# Minibinder replacements against Peptococcus sirohydrochlorin cobaltochelatase

Target sequence: MNNTAVVILGHGSRRSEGQVTVTQTADRYRQNHPEYRTAYAFMEFVEPTLPQITAELYEDGIRVFYVVPLFLSMGTHCAKHMPEMIATLRQGYPDAEFLLAPPLGADPLLCTIVEKRVQSLASDRSERGEERHDSDATL

Starting binder: MSEEEEKAVAEFRKLFRKMMRVIVKASKAAERGQFKKLEELRKEFEKLEKRMKEIIENNNLSEETKEKMYAAIEFGRREMDKILENAQ

All structures and binding outcomes here are predictions from modelled interfaces, not measurements.

## Round 1: p.Arg17Gln

Against the starting binder, p.Arg17Gln is predicted to bind more strongly and becomes the current lead. In binder helix 1, both side chains hydrogen-bond to the backbone of target Gly92 and rest against Tyr93. These unchanged contacts do not explain the gain.

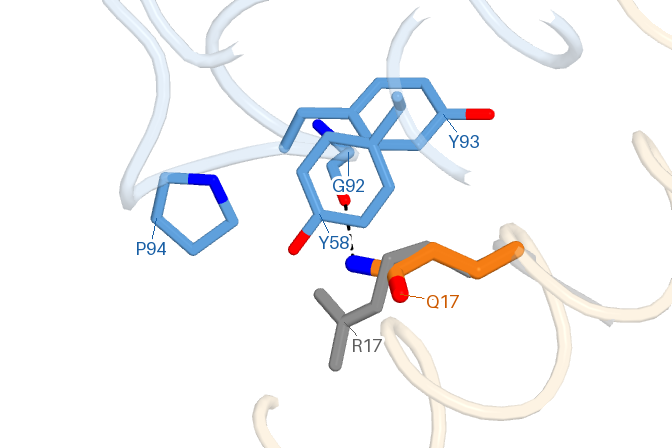
Binder p.Arg17Gln near target Gly92 and Tyr93, with the old side chain gray, the new one orange and target residues blue. Dashes in these pictures mark polar contacts in a single prediction; only those that persist from model to model count as bonds in the text.

## Round 2: p.Met20Ile

Upon p.Met20Ile, the complex is predicted to form far less readily than with the current lead. Met20, in helix 1, lies against target Pro51 and Ala55, but the variant has no reliable placement. Branched isoleucine may fit this surface less well than flexible methionine.

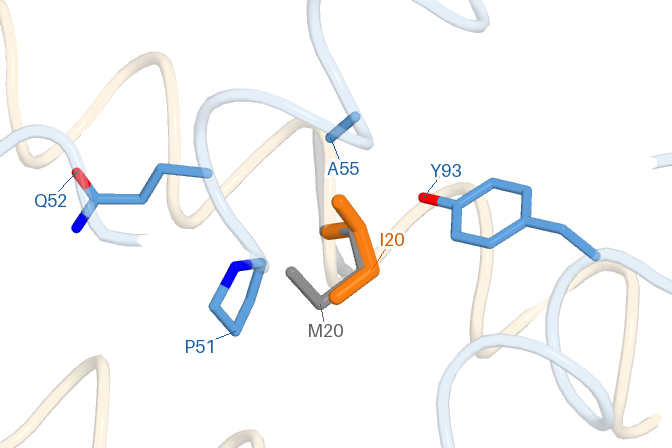
Binder p.Met20Ile, overlaid on the earlier pose, near target Pro51 and Ala55.

## Round 3: p.Met20Trp

The binder with p.Met20Trp is a far weaker predicted hit than the current lead. Again the model finds no dependable arrangement. Both replacements are hydrophobic, so the site by target Pro51 and Ala55 seems to select for a slender shape.

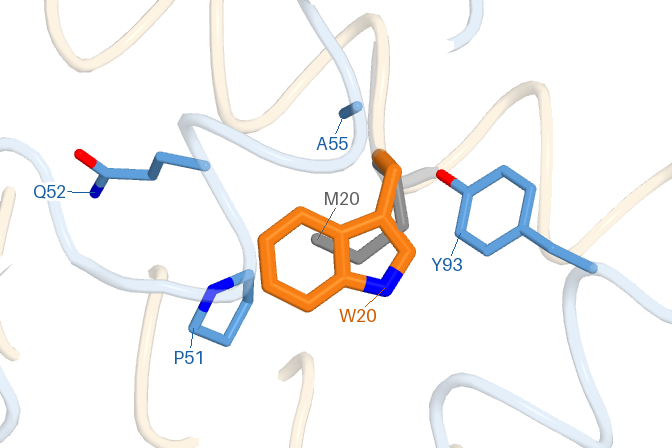
Binder p.Met20Trp, overlaid on the earlier pose, near target Pro51 and Ala55.

## Round 4: p.Arg13Met

For the p.Arg13Met variant, predicted affinity falls sharply relative to the current lead. Arg13, in helix 1, hydrogen-bonds to the backbone of target Gln91 and touches Pro94. Methionine cannot donate that bond, but the variant's position is too uncertain to establish a cause.

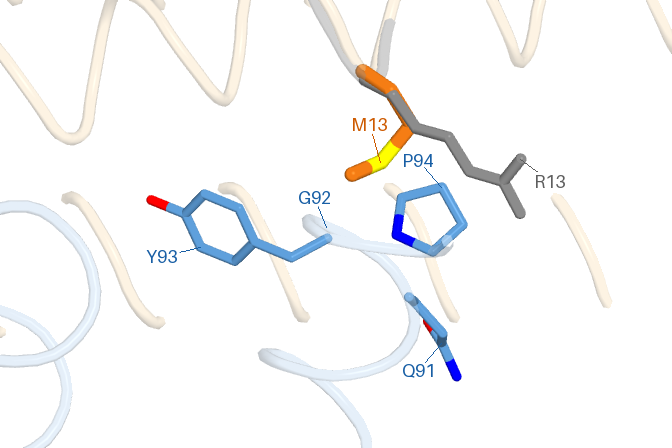
Binder p.Arg13Met, overlaid on the earlier pose, near target Gln91 and Pro94.

## Round 5: p.Val24Arg

Compared with the current lead, p.Val24Arg gives much weaker predicted binding. Arginine keeps valine's contact with target Gln52 and adds a salt bridge to Glu56. However, binder Met20, Phe75 and Glu79 lose packing against target Pro51, Leu89 and Thr49, respectively. Extra bulk in helix 1 may unsettle the wider fit.

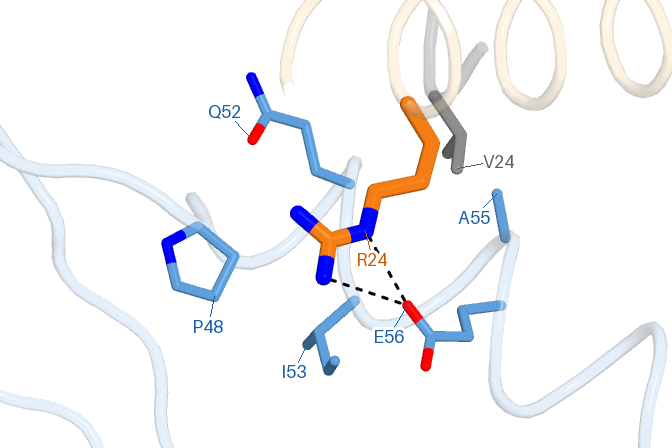
Binder p.Val24Arg near target Gln52 and Glu56.

## Round 6: p.Ser27Gln and p.Ala72Thr

With p.Ser27Gln and p.Ala72Thr, the modelled complex forms far less readily. In helix 1, Gln27 trades serine's hydrogen bond to target Glu47 for packing against Glu47 and Gln52. In helix 3, Thr72 meets target Thr88, which alanine only grazes.

Binder Asn86 also loses its bond to target Glu47, while binder Glu31 approaches that same negative charge. Repulsion may contribute, but neither replacement can be blamed alone.

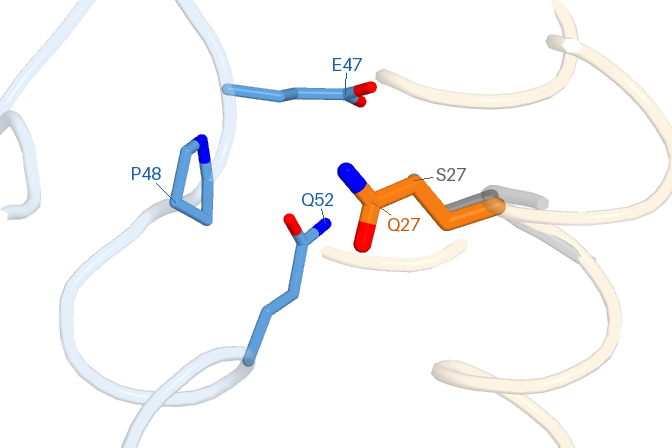
Binder p.Ser27Gln near target Glu47 and Gln52.

## Round 7: p.Glu79Asp

The p.Glu79Asp binder is a weaker predicted hit than the current lead. This helix 3 position keeps its hydrogen bond and packing with target Thr49 but no longer reaches Pro51. Binder Phe75 leaves target Pro51 and Leu89 for Glu84, and binder Lys28 loses its salt bridge to target Glu56, although binder Ile23 gains target Gln52. The shorter acid may hold its bond only by shifting the interface.

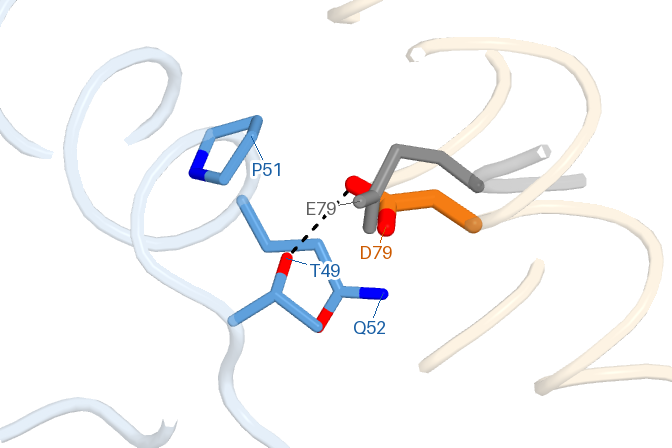
Binder p.Glu79Asp near target Thr49 and Pro51.

## Round 8: p.Gln17Arg and p.Tyr70Arg

For the variant combining p.Gln17Arg and p.Tyr70Arg, predicted affinity drops steeply. Arg17 retains the contacts with target Gly92 and Tyr93, and position 70, in helix 3, has no consistent target partner with either residue. Undoing round 1 probably accounts for part of the loss, and the contacts leave the rest unexplained.

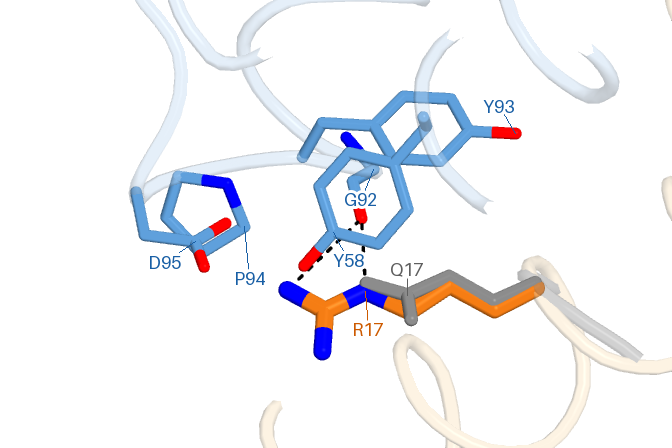
Binder p.Gln17Arg near target Gly92 and Tyr93.

## Round 9: p.Lys28Gln

Against the current lead, p.Lys28Gln is predicted to bind far more weakly. Lys28, in helix 1, forms a salt bridge with target Glu56, which neutral glutamine cannot reproduce. The variant has no trustworthy placement, suggesting that this charge pair helps anchor the binder.

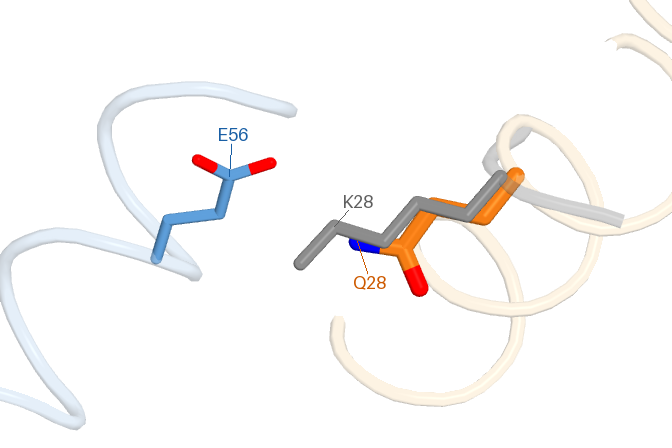
Binder p.Lys28Gln near target Glu56.

## Round 10: p.Ile83Val and p.Asn86Leu

Upon p.Ile83Val and p.Asn86Leu, the complex is predicted to form more readily, and both enter the current lead. Near the end of helix 3, position 83 still only brushes target Glu47 and Gln52. Leu86 exchanges asparagine's hydrogen bond to Glu47 for packing against it, while binder Glu79 loses packing with target Thr49. Leucine may suit the nonpolar stem of glutamate, but credit belongs to the pair.

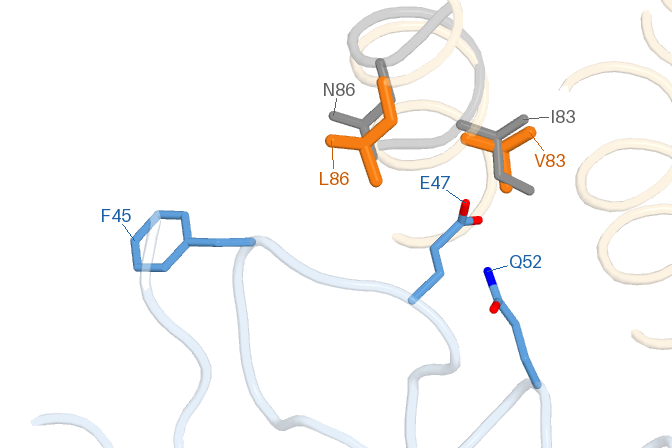
Binder p.Asn86Leu and p.Ile83Val near target Phe45, Glu47 and Gln52.

## Round 11: p.Ala72Lys

The binder with p.Ala72Lys is a much weaker predicted hit than the current lead. Ala72 just skims target Thr88, and with lysine the model settles on no convincing complex. A lightly touching residue may still have little room to grow.

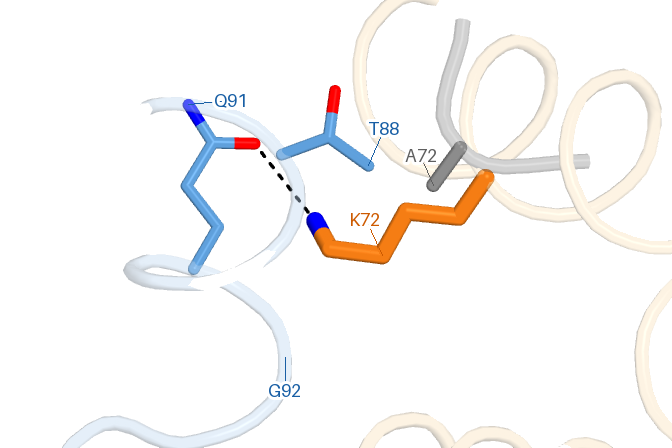
Binder p.Ala72Lys near target Thr88, Gln91 and Gly92.

## Round 12: p.Gln17Leu

For the p.Gln17Leu variant, predicted affinity falls far below that of the current lead. Its placement is unreliable. Glutamine and arginine can both hydrogen-bond to the backbone of target Gly92, whereas leucine's side chain cannot, so this spot probably needs a donor.

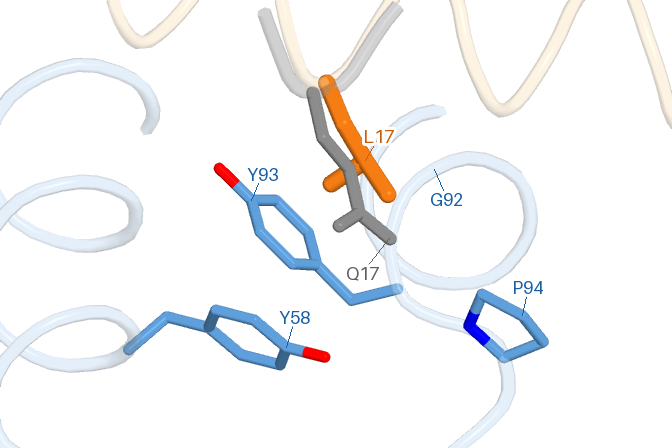
Binder p.Gln17Leu near target Gly92 and Tyr93.

## Round 13: p.Arg78Lys

Compared with the current lead, p.Arg78Lys gives about equivalent predicted binding and is not kept. This helix 3 position retains its positive charge and makes no lasting target contact either way, which likely explains the tolerance.

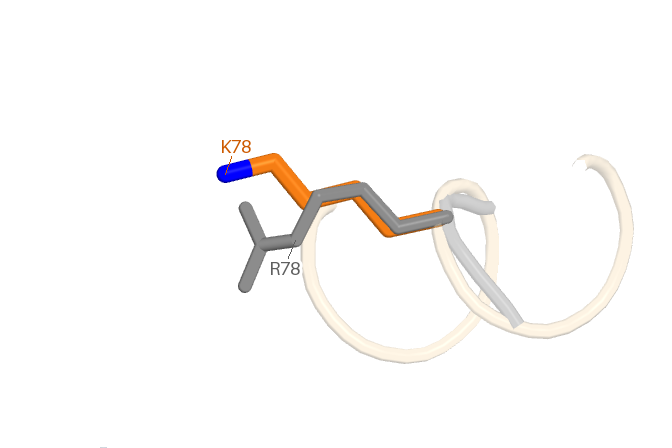
Binder p.Arg78Lys, with no target residue close enough to draw.

## Round 14: p.Phe75Met

With p.Phe75Met, the modelled complex forms more readily, making this the current lead. From helix 3, methionine meets the same target residues as phenylalanine: Pro51, Met85, Thr88 and Leu89. Binder Phe16 moves from target Thr88 to Tyr93, binder Met20 and Glu79 gain packing with target Ala55 and Thr49, and binder Val24 leaves target Glu56. A flexible chain may let the helices settle better around this largely nonpolar patch.

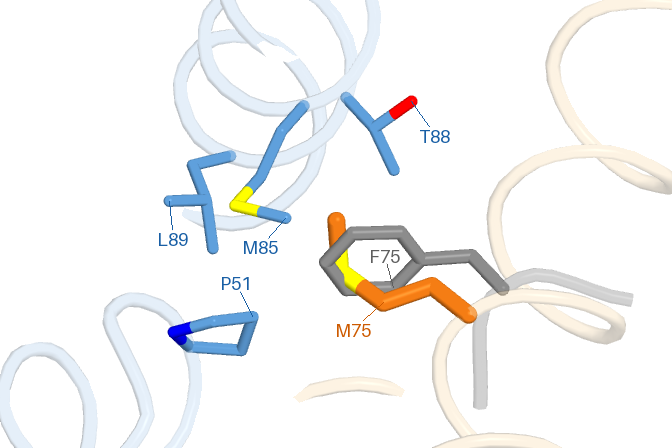
Binder p.Phe75Met near target Pro51, Met85, Thr88 and Leu89.

## Round 15: p.Lys68Arg and p.Leu86Tyr

The binder with p.Lys68Arg and p.Leu86Tyr is a predicted hit comparable to the current lead, so neither is kept. Arg68, in helix 3, leans on target Gln91 as lysine does. Tyr86 preserves contact with target Glu47, adding Val46 and a hydrogen bond to the Phe45 backbone. These extra contacts bring the pair no clear advantage.

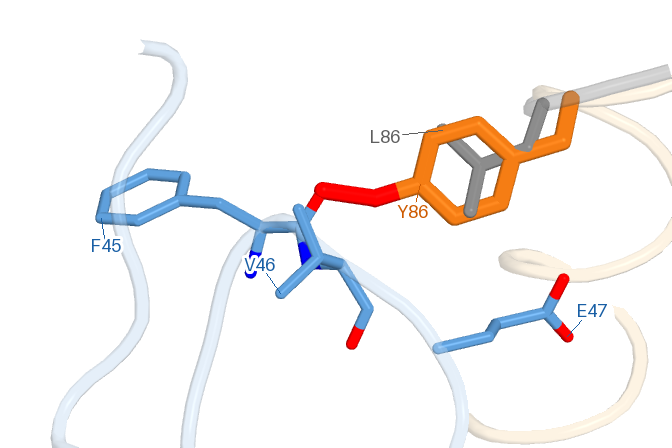
Binder p.Leu86Tyr near target Phe45, Val46 and Glu47.

## Round 16: p.Lys68Glu

For the p.Lys68Glu variant, predicted affinity stays about level, and the current lead stands. Glutamate rests against target Gln91 just as lysine does, suggesting that charge matters little beside this neutral partner.

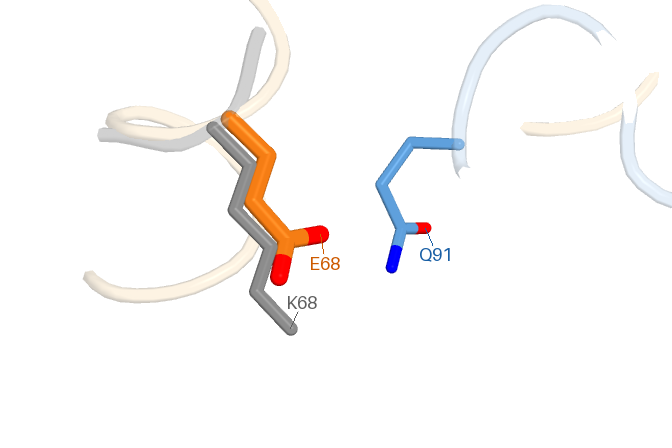
Binder p.Lys68Glu near target Gln91.

## Round 17: p.Arg13Ile

Against the current lead, p.Arg13Ile is roughly equivalent in predicted binding and is not adopted. Arg13 now touches target Gly92 and Pro94 without its earlier bond to Gln91, and isoleucine keeps only Pro94. The contrast with methionine in round 4 could reflect side-chain shape or the intervening replacements.

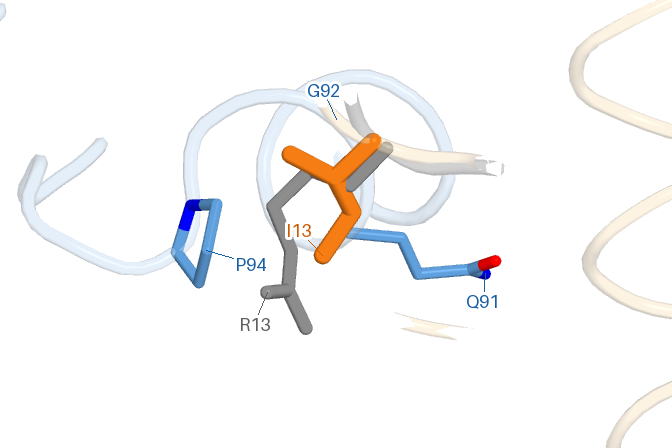
Binder p.Arg13Ile near target Gln91, Gly92 and Pro94.

## The final design

The best design comes from round 14 and carries p.Arg17Gln, p.Phe75Met, p.Ile83Val and p.Asn86Leu. It is predicted to bind far better than the starting binder, with a confidently modelled interface.

Final binder: MSEEEEKAVAEFRKLFQKMMRVIVKASKAAERGQFKKLEELRKEFEKLEKRMKEIIENNNLSEETKEKMYAAIEMGRREMDKVLELAQ

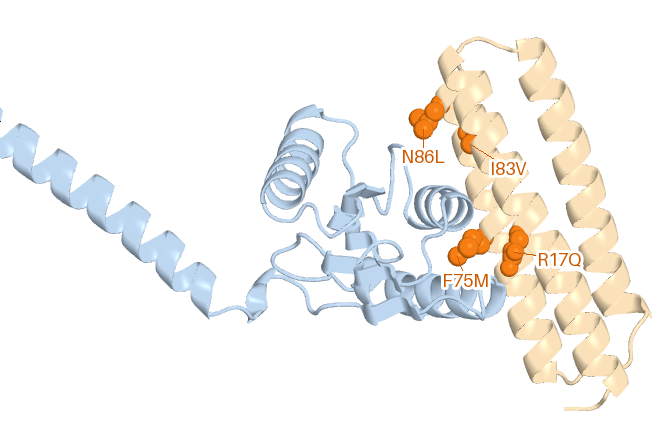
The final complex, with the target pale blue, the binder pale orange and side chains that differ from the start as orange spheres.

## What this target wants

The predictions favor flexible, nonpolar side chains at the center: binder Met20 against target Pro51 and Ala55, and binder Met75 against target Pro51, Met85, Thr88 and Leu89.

Around them, they favor well-placed polar groups. Binder Gln17 bonds to the target Gly92 backbone, binder Lys28 pairs with target Glu56, and binder Glu79 reaches target Thr49, Pro51 and Gln52. Binder Arg21 and Ser27 engage target Glu59 and Glu47, though neither is tested alone. Leu86 with Val83 suits the edge by target Glu47, while binder positions 68 and 78 appear more forgiving.

The predictions argue against branching or bulk at binder position 20, long charged residues at 24 and 72, a nonpolar residue at 17, loss of charge at 28 and a shorter acid at 79. An added contact seems worthwhile only when the surrounding fit survives.